The target is a helix-turn-helix type 11 domain-containing protein from Chloroflexota.

Target sequence, possibly one domain of the protein: MGRRPSQGRLDKYEEIIPEHPDTIRPSQIAQFLQVSRSTVQRDLPALEEQGTLLIEDNRGLLSLFRRRG

Starting nanobody, numbered sequentially along the chain: QVQLQESGGGLVQAGGSLRLSCAASGSTSGINIMGWYRQAPGKQRELVAAINNGGTTIYANSVKGRFTISRDNAANTVYLQMNSLKPEDTAVYYCNVWLPIGEDDFESYWGQGTQVTVSS

Co-folded model of the target and the binder:
Amino acid sequence: MGRRPSQGRLDKYEEIIPEHPDTIRPSQIAQFLQVSRSTVQRDLPALEEQGTLLIEDNRGLLSLFRRRG
Amino acid sequence: QVQLQESGGGLVQAGGSLRLSCAASGSTSGINIMGWYRQAPGKQRELVAAINNGGTTIYANSVKGRFTISRDNAANTVYLQMNSLKPEDTAVYYCNVWLPIGEDDFESYWGQGTQVTVSS
């Protein structure tokens, strides 16, 4: 239970992380959602498990690769 | 329950400006995040700008420098000032608010959307 974030928060990541080539910093996500940076880092695997294709560049910036509507 | 009333959309020529407003009413205590998303035909909805209760903002890269989000916490209202509009800004713009539920979850409320059309 403590390893998997709520579905509401997982859905919000997909809403605020921009599509490639636009990016967002994990620290910006944390500050914006008012959660810890470690919470954001723990949430990323759960996003990928549900099929979200995340890109992390060499500076640690995040983007979505493709979203199908 | 939260109800959202959007206004300010319309038709504008490229280079012009519009100001969107969204007033939240109902059980508005605890609104954490207010924001604007947009959806163009055939595309998924994307974040345009959002602002949390402490004033921290996020902008899509495509609108930085042209759009400004602000909020009036006393009125539970969020604004989007859109300057230097381009045809690619054409979309339905949706207001969104988040309320926390429990320790680690949120509930989203969405407006019905307001059309912004930018002609060349």

All structures and binding outcomes here come from computation, not from experiment.

The first variant, W98Y in the nanobody's CDR3, is predicted to be harmful relative to the starting design. The original tryptophan rests against the target's K12 and L33, and with tyrosine the complex has no reliable modelled pose. Tyrosine is still aromatic, but its single ring may cover too little of the leucine and the lysine's hydrocarbon stem.

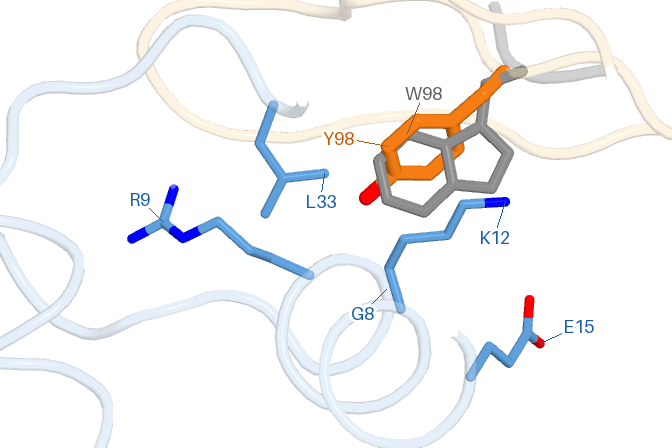
W98Y near target residues G8, R9, K12, E15 and L33, with the old side chain in gray, the new one in orange and the target's residues in blue. The close-ups each come from a single predicted structure, whose polar contacts are dashed; the discussion ignores those that don't recur across predictions.

F106Y, also in CDR3, is predicted to be harmless, though it brings no gain. The phenylalanine only grazes the target's G8 and L33, and the tyrosine is similarly distant from S6 and G8. An added hydroxyl seems to matter little at the edge of the interface. The starting design remains the running best.

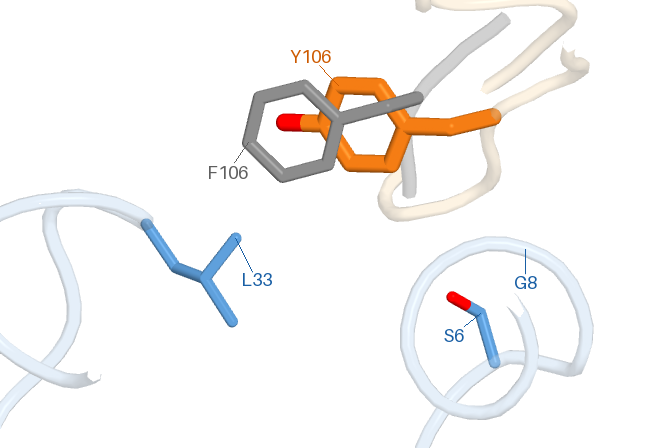
F106Y with the target's S6, G8 and L33.

In CDR2, N52L comes out as harmful in the prediction. The asparagine hydrogen-bonds to the backbone of the target's Q31 while lying against F32. Leucine is similar in size but has no polar group to make that bond, which may be why the variant finds no convincing placement on the target.

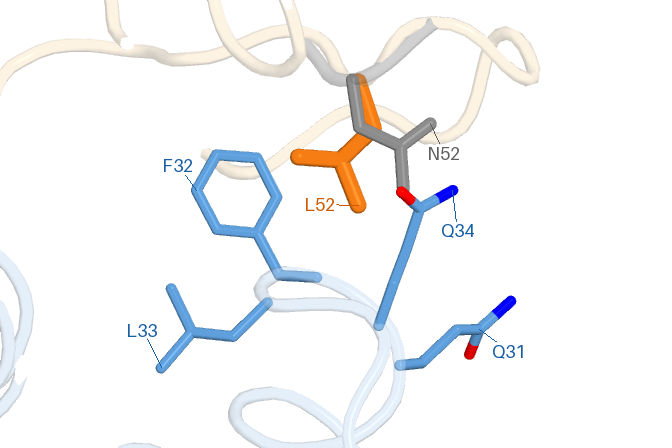
N52L laid onto the earlier design's pose, with the target's Q31, F32, L33 and Q34.

The nearby CDR2 mutation T56V is predicted to be harmless. Threonine both touches the target's Q31 and hydrogen-bonds to it. Valine, nearly the same shape, gives up the bond and contacts both Q31 and F32. Either the bond is worth little or the extra nonpolar contact offsets its loss, and the running best is unchanged.

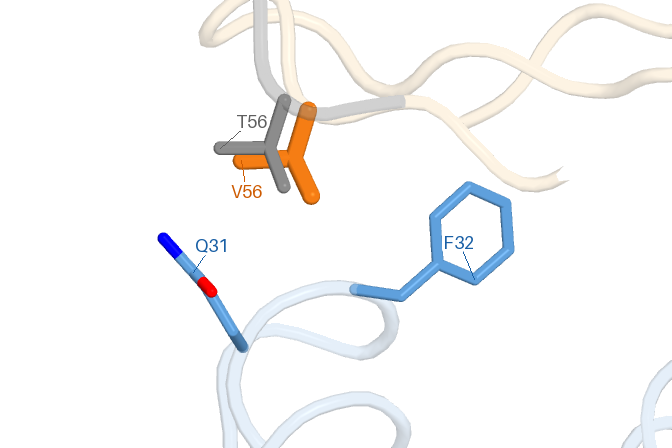
T56V beside the target's Q31 and F32.

Back in CDR3, the prediction for W98H is that it is harmful. Replacing the tryptophan that covers the target's K12 and L33 leaves the binding pose uncertain. Histidine is smaller and more polar, so together with tyrosine it suggests that this spot needs a broad nonpolar face, beyond simply an aromatic ring.

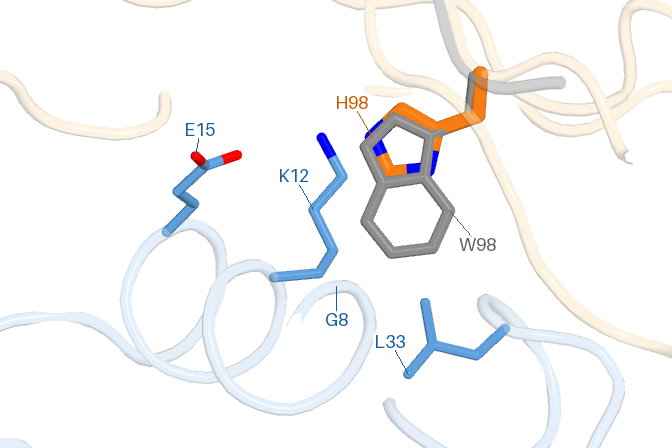
W98H laid onto the earlier design's pose, with the target's G8, K12, E15 and L33.

S108Y, further along CDR3, is predicted to be harmful. The serine just brushes the target's K12, and the tyrosine variant has no dependable pose. So faint a contact explains little, although a large ring could crowd the lysine, which the binder's Y37, N96 and W98 already engage.

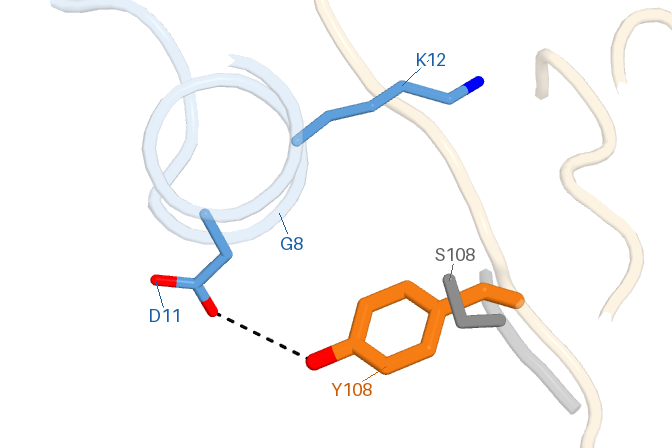
S108Y with the target's G8, D11 and K12.

Reversing a CDR3 charge with D104K is expected to be harmless. This position hydrogen-bonds to the target's S6 through its own backbone, so lysine keeps the bond that aspartate made. Elsewhere, the binder's W98 picks up contact with the target's R9, while the binder's N32 loses its bond to Q34. With no net gain, the mutation is not carried forward.

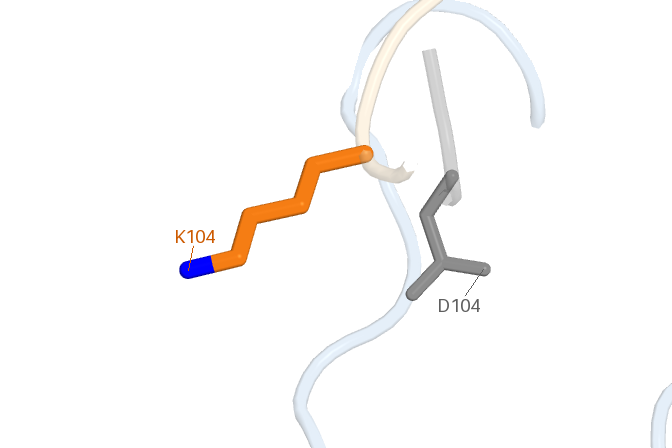
D104K with the old binder laid onto the new pose, and no target residue close enough to be drawn.

T56I is predicted to be harmless and leaves the running best in place. Isoleucine keeps threonine's contact with the target's Q31 but cannot hydrogen-bond to it. As with valine, the hydroxyl appears dispensable, and a branched aliphatic replacement offers no advantage.

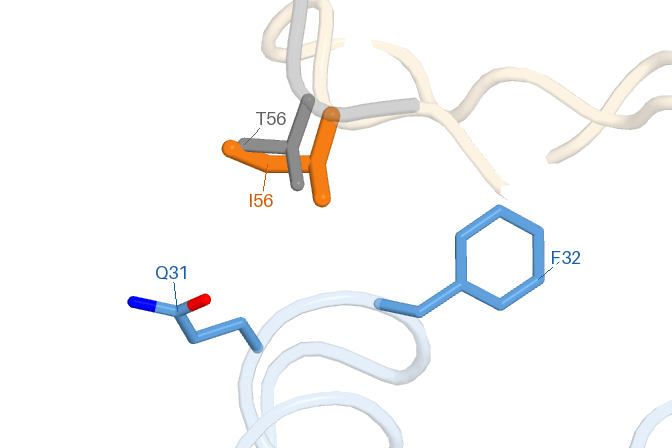
T56I beside the target's Q31 and F32.

For A50F in CDR2, the computed effect is harmful. The alanine's methyl group sits directly against the target's F32, and with phenylalanine no trustworthy pose emerges. Pairing two aromatic rings can be favorable, but here there is probably room for only a small side chain.

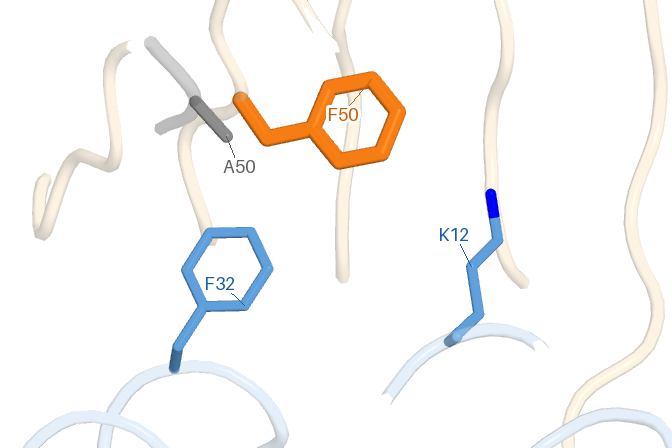
A50F with the target's K12 and F32.

I33D, in CDR1, is predicted to be very helpful and becomes the running best. Isoleucine makes nonpolar contact with the target's F32 and L33. Aspartate still touches F32 and forms a salt bridge with K12, suggesting that this position is better used as a polar partner for the lysine.

The surrounding contacts shift too. The binder's N32 switches its hydrogen bond from the target's Q34 to K12, while the binder's N96 loses its bond to that lysine. Framework residue R45 gains a salt bridge with the target's E15, and the binder's W98 trades the target's L33 for D11. The gain may therefore reflect more than one charge pair.

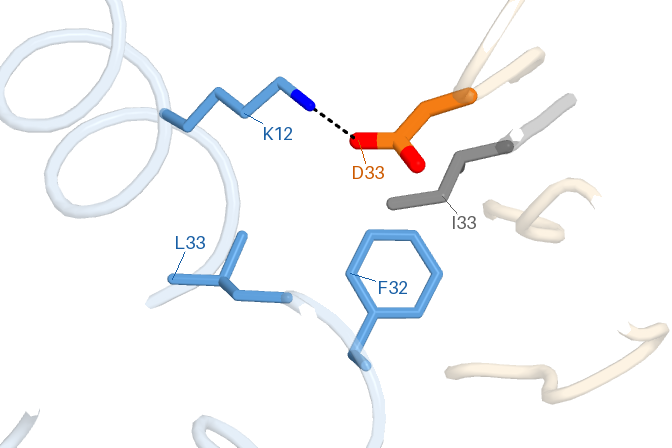
I33D with the target's K12, F32 and L33.

Added to that design, the CDR2 mutation I58R is predicted to be very harmful. The isoleucine nestles against a hydrophobic patch formed by the target's I16, I24 and F32, and the arginine variant cannot be placed with confidence. Burying a long, charged side chain among these residues would likely cost it its hydration with little in return.

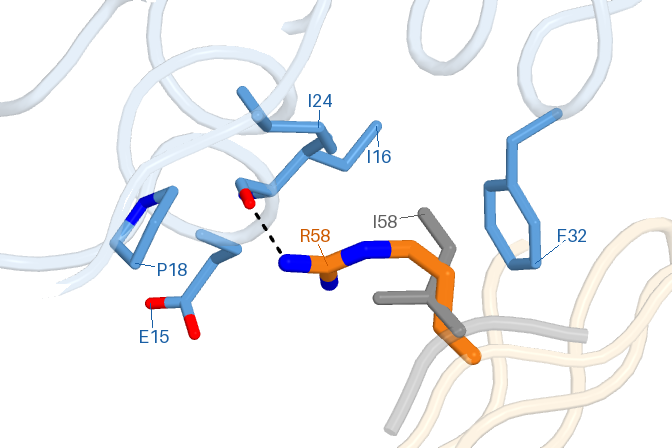
I58R with the target's E15, I16, P18, I24 and F32.

T56F is predicted to be helpful, and it joins I33D in the running best. In the preceding design, threonine touches the target's Q31 and F32. Phenylalanine keeps both and extends to Q28. A broad, flat ring may cover this stretch of helix better than valine or isoleucine can, although those were tried before I33D was present.

Other contacts move as well. The binder's N32 returns from the target's K12 to Q34, and framework residues Y37 and L47 gain a hydrogen bond to the target's K12 and contact with I16, respectively. The binder's R45 loses its salt bridge to the target's E15, and W98 leaves the target's D11.

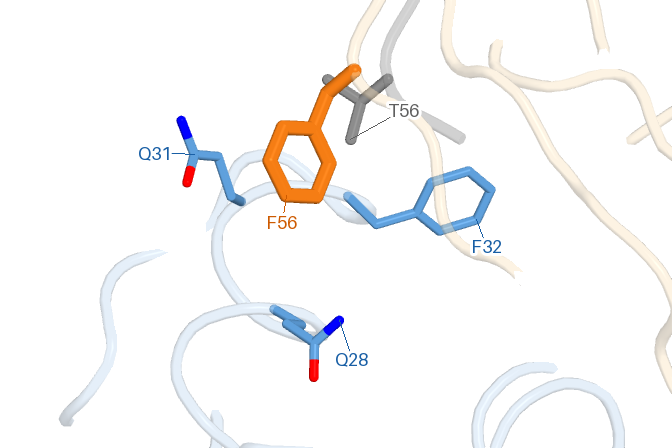
T56F against the target's Q28, Q31 and F32.

Changing the CDR1 aspartate with D33N is helpful by prediction, so the running best now carries N33 and F56. The salt bridge to the target's K12 becomes a hydrogen bond, and the contact with F32 stays. A negative charge is thus not required. Both aspartate and asparagine can engage the lysine where isoleucine cannot, and the neutral amide may be easier to bury beside an aromatic ring.

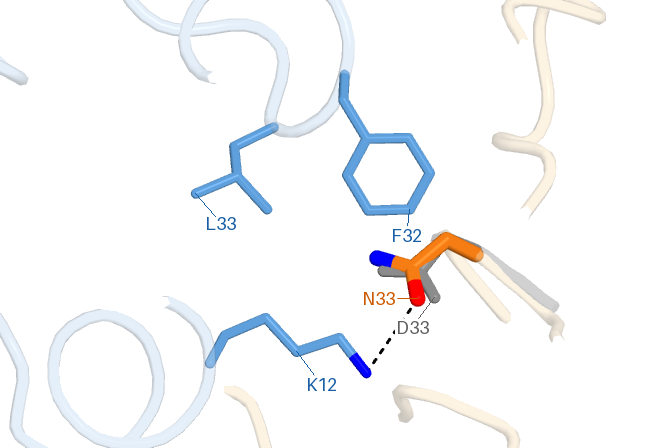
D33N with the target's K12, F32 and L33.

N96Y in CDR3 is predicted to be very harmful. In the running best, this asparagine again hydrogen-bonds to the target's K12, whereas tyrosine leaves no credible pose. Its hydroxyl could bond in principle, but it sits at the end of a bulky ring that probably does not fit among the lysine's other partners.

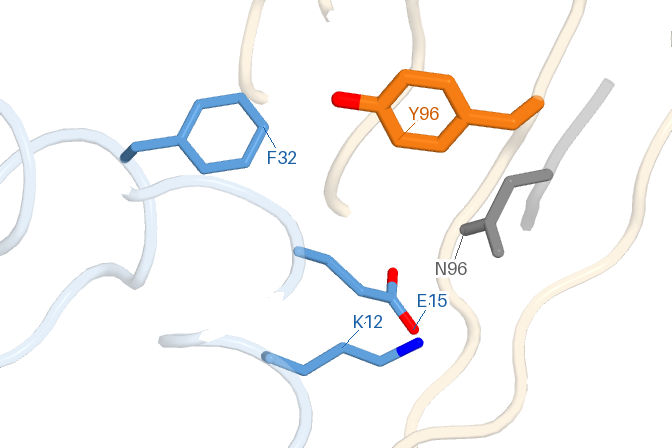
N96Y with the target's K12, E15 and F32.

Another CDR3 mutation, D105Y, carries a prediction of being very harmful. The aspartate lies against the target's S6 and hydrogen-bonds to both that serine and the backbone of G8. Tyrosine makes no consistent contact with the target. A short carboxylate suits the start of a helix, where backbone NH groups are exposed, and that is plausibly what is lost here.

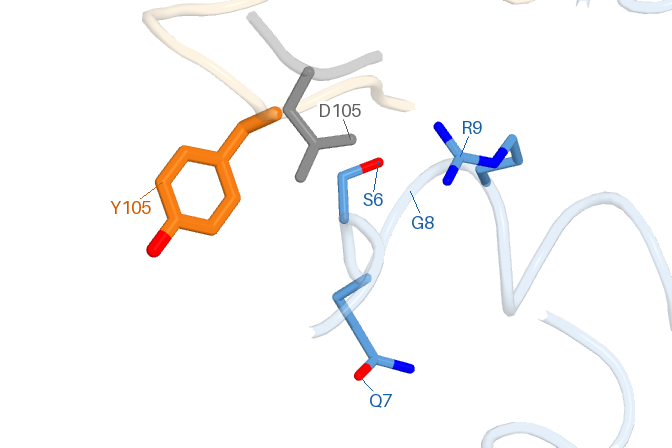
D105Y with the target's S6, Q7, G8 and R9.

Lengthening a CDR2 side chain with N52Q is predicted to be very harmful. The asparagine now hydrogen-bonds to the backbone of the target's Q31 and F32 while touching F32, and with glutamine the pose becomes unreliable. Leucine had roughly the size without the amide, and glutamine has the amide with extra length, so the site appears to need both asparagine's chemistry and its reach.

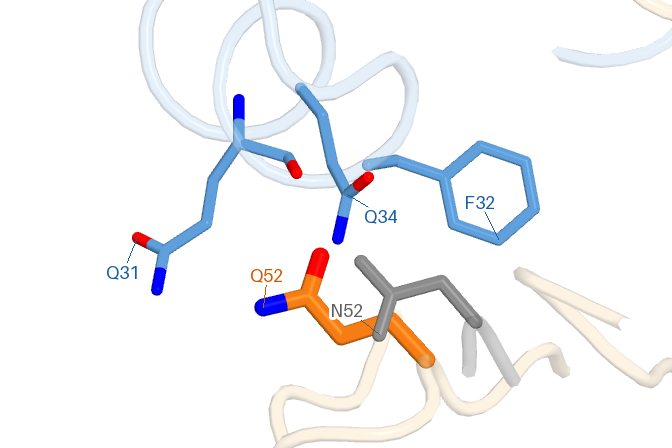
N52Q with the target's Q31, F32 and Q34.

The best design overall is I33N/T56F, which has a confidently modelled interface and is predicted to bind far better than the starting nanobody.

Its sequence: QVQLQESGGGLVQAGGSLRLSCAASGSTSGINNMGWYRQAPGKQRELVAAINNGGFTIYANSVKGRFTISRDNAANTVYLQMNSLKPEDTAVYYCNVWLPIGEDDFESYWGQGTQVTVSS

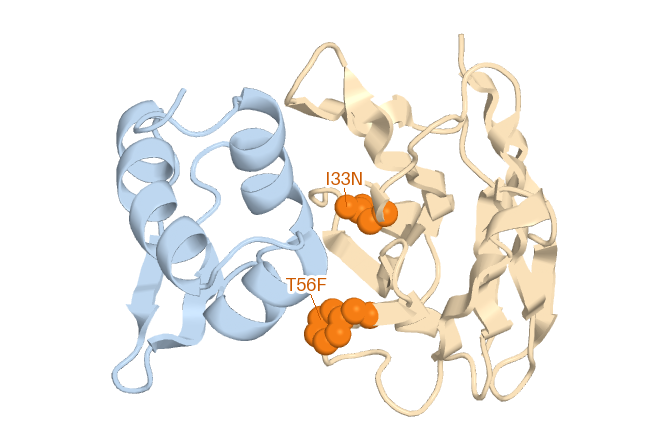
The whole final complex, with the target in pale blue, the binder in pale orange and the side chains that differ from the start as orange spheres.

The predictions favor a binder organized around the target's K12 and F32. Around K12, they favor compact polar side chains at binder positions 33 and 96, with asparagine preferred at both. In the final model, the binder's Y37 and S108 also hydrogen-bond to the lysine, and W98 supplies a broad face against it and the target's L33. Around F32, the favored arrangement is a small residue at binder position 50, an aromatic ring at 56 that reaches the target's Q28, and a hydrophobic side chain at 58 that also meets the target's I16.

Short side chains that bond to the target's backbone are favored too, namely the binder's N52 at Q31 and F32, and its D105 at G8. Binder positions 104 and 106 tolerate the changes tried, without benefit. The predictions argue against bulky rings at 50, 96, 105 and 108, smaller rings at 98, a charge in the hydrophobic patch at 58, and removing or extending the amide at 52.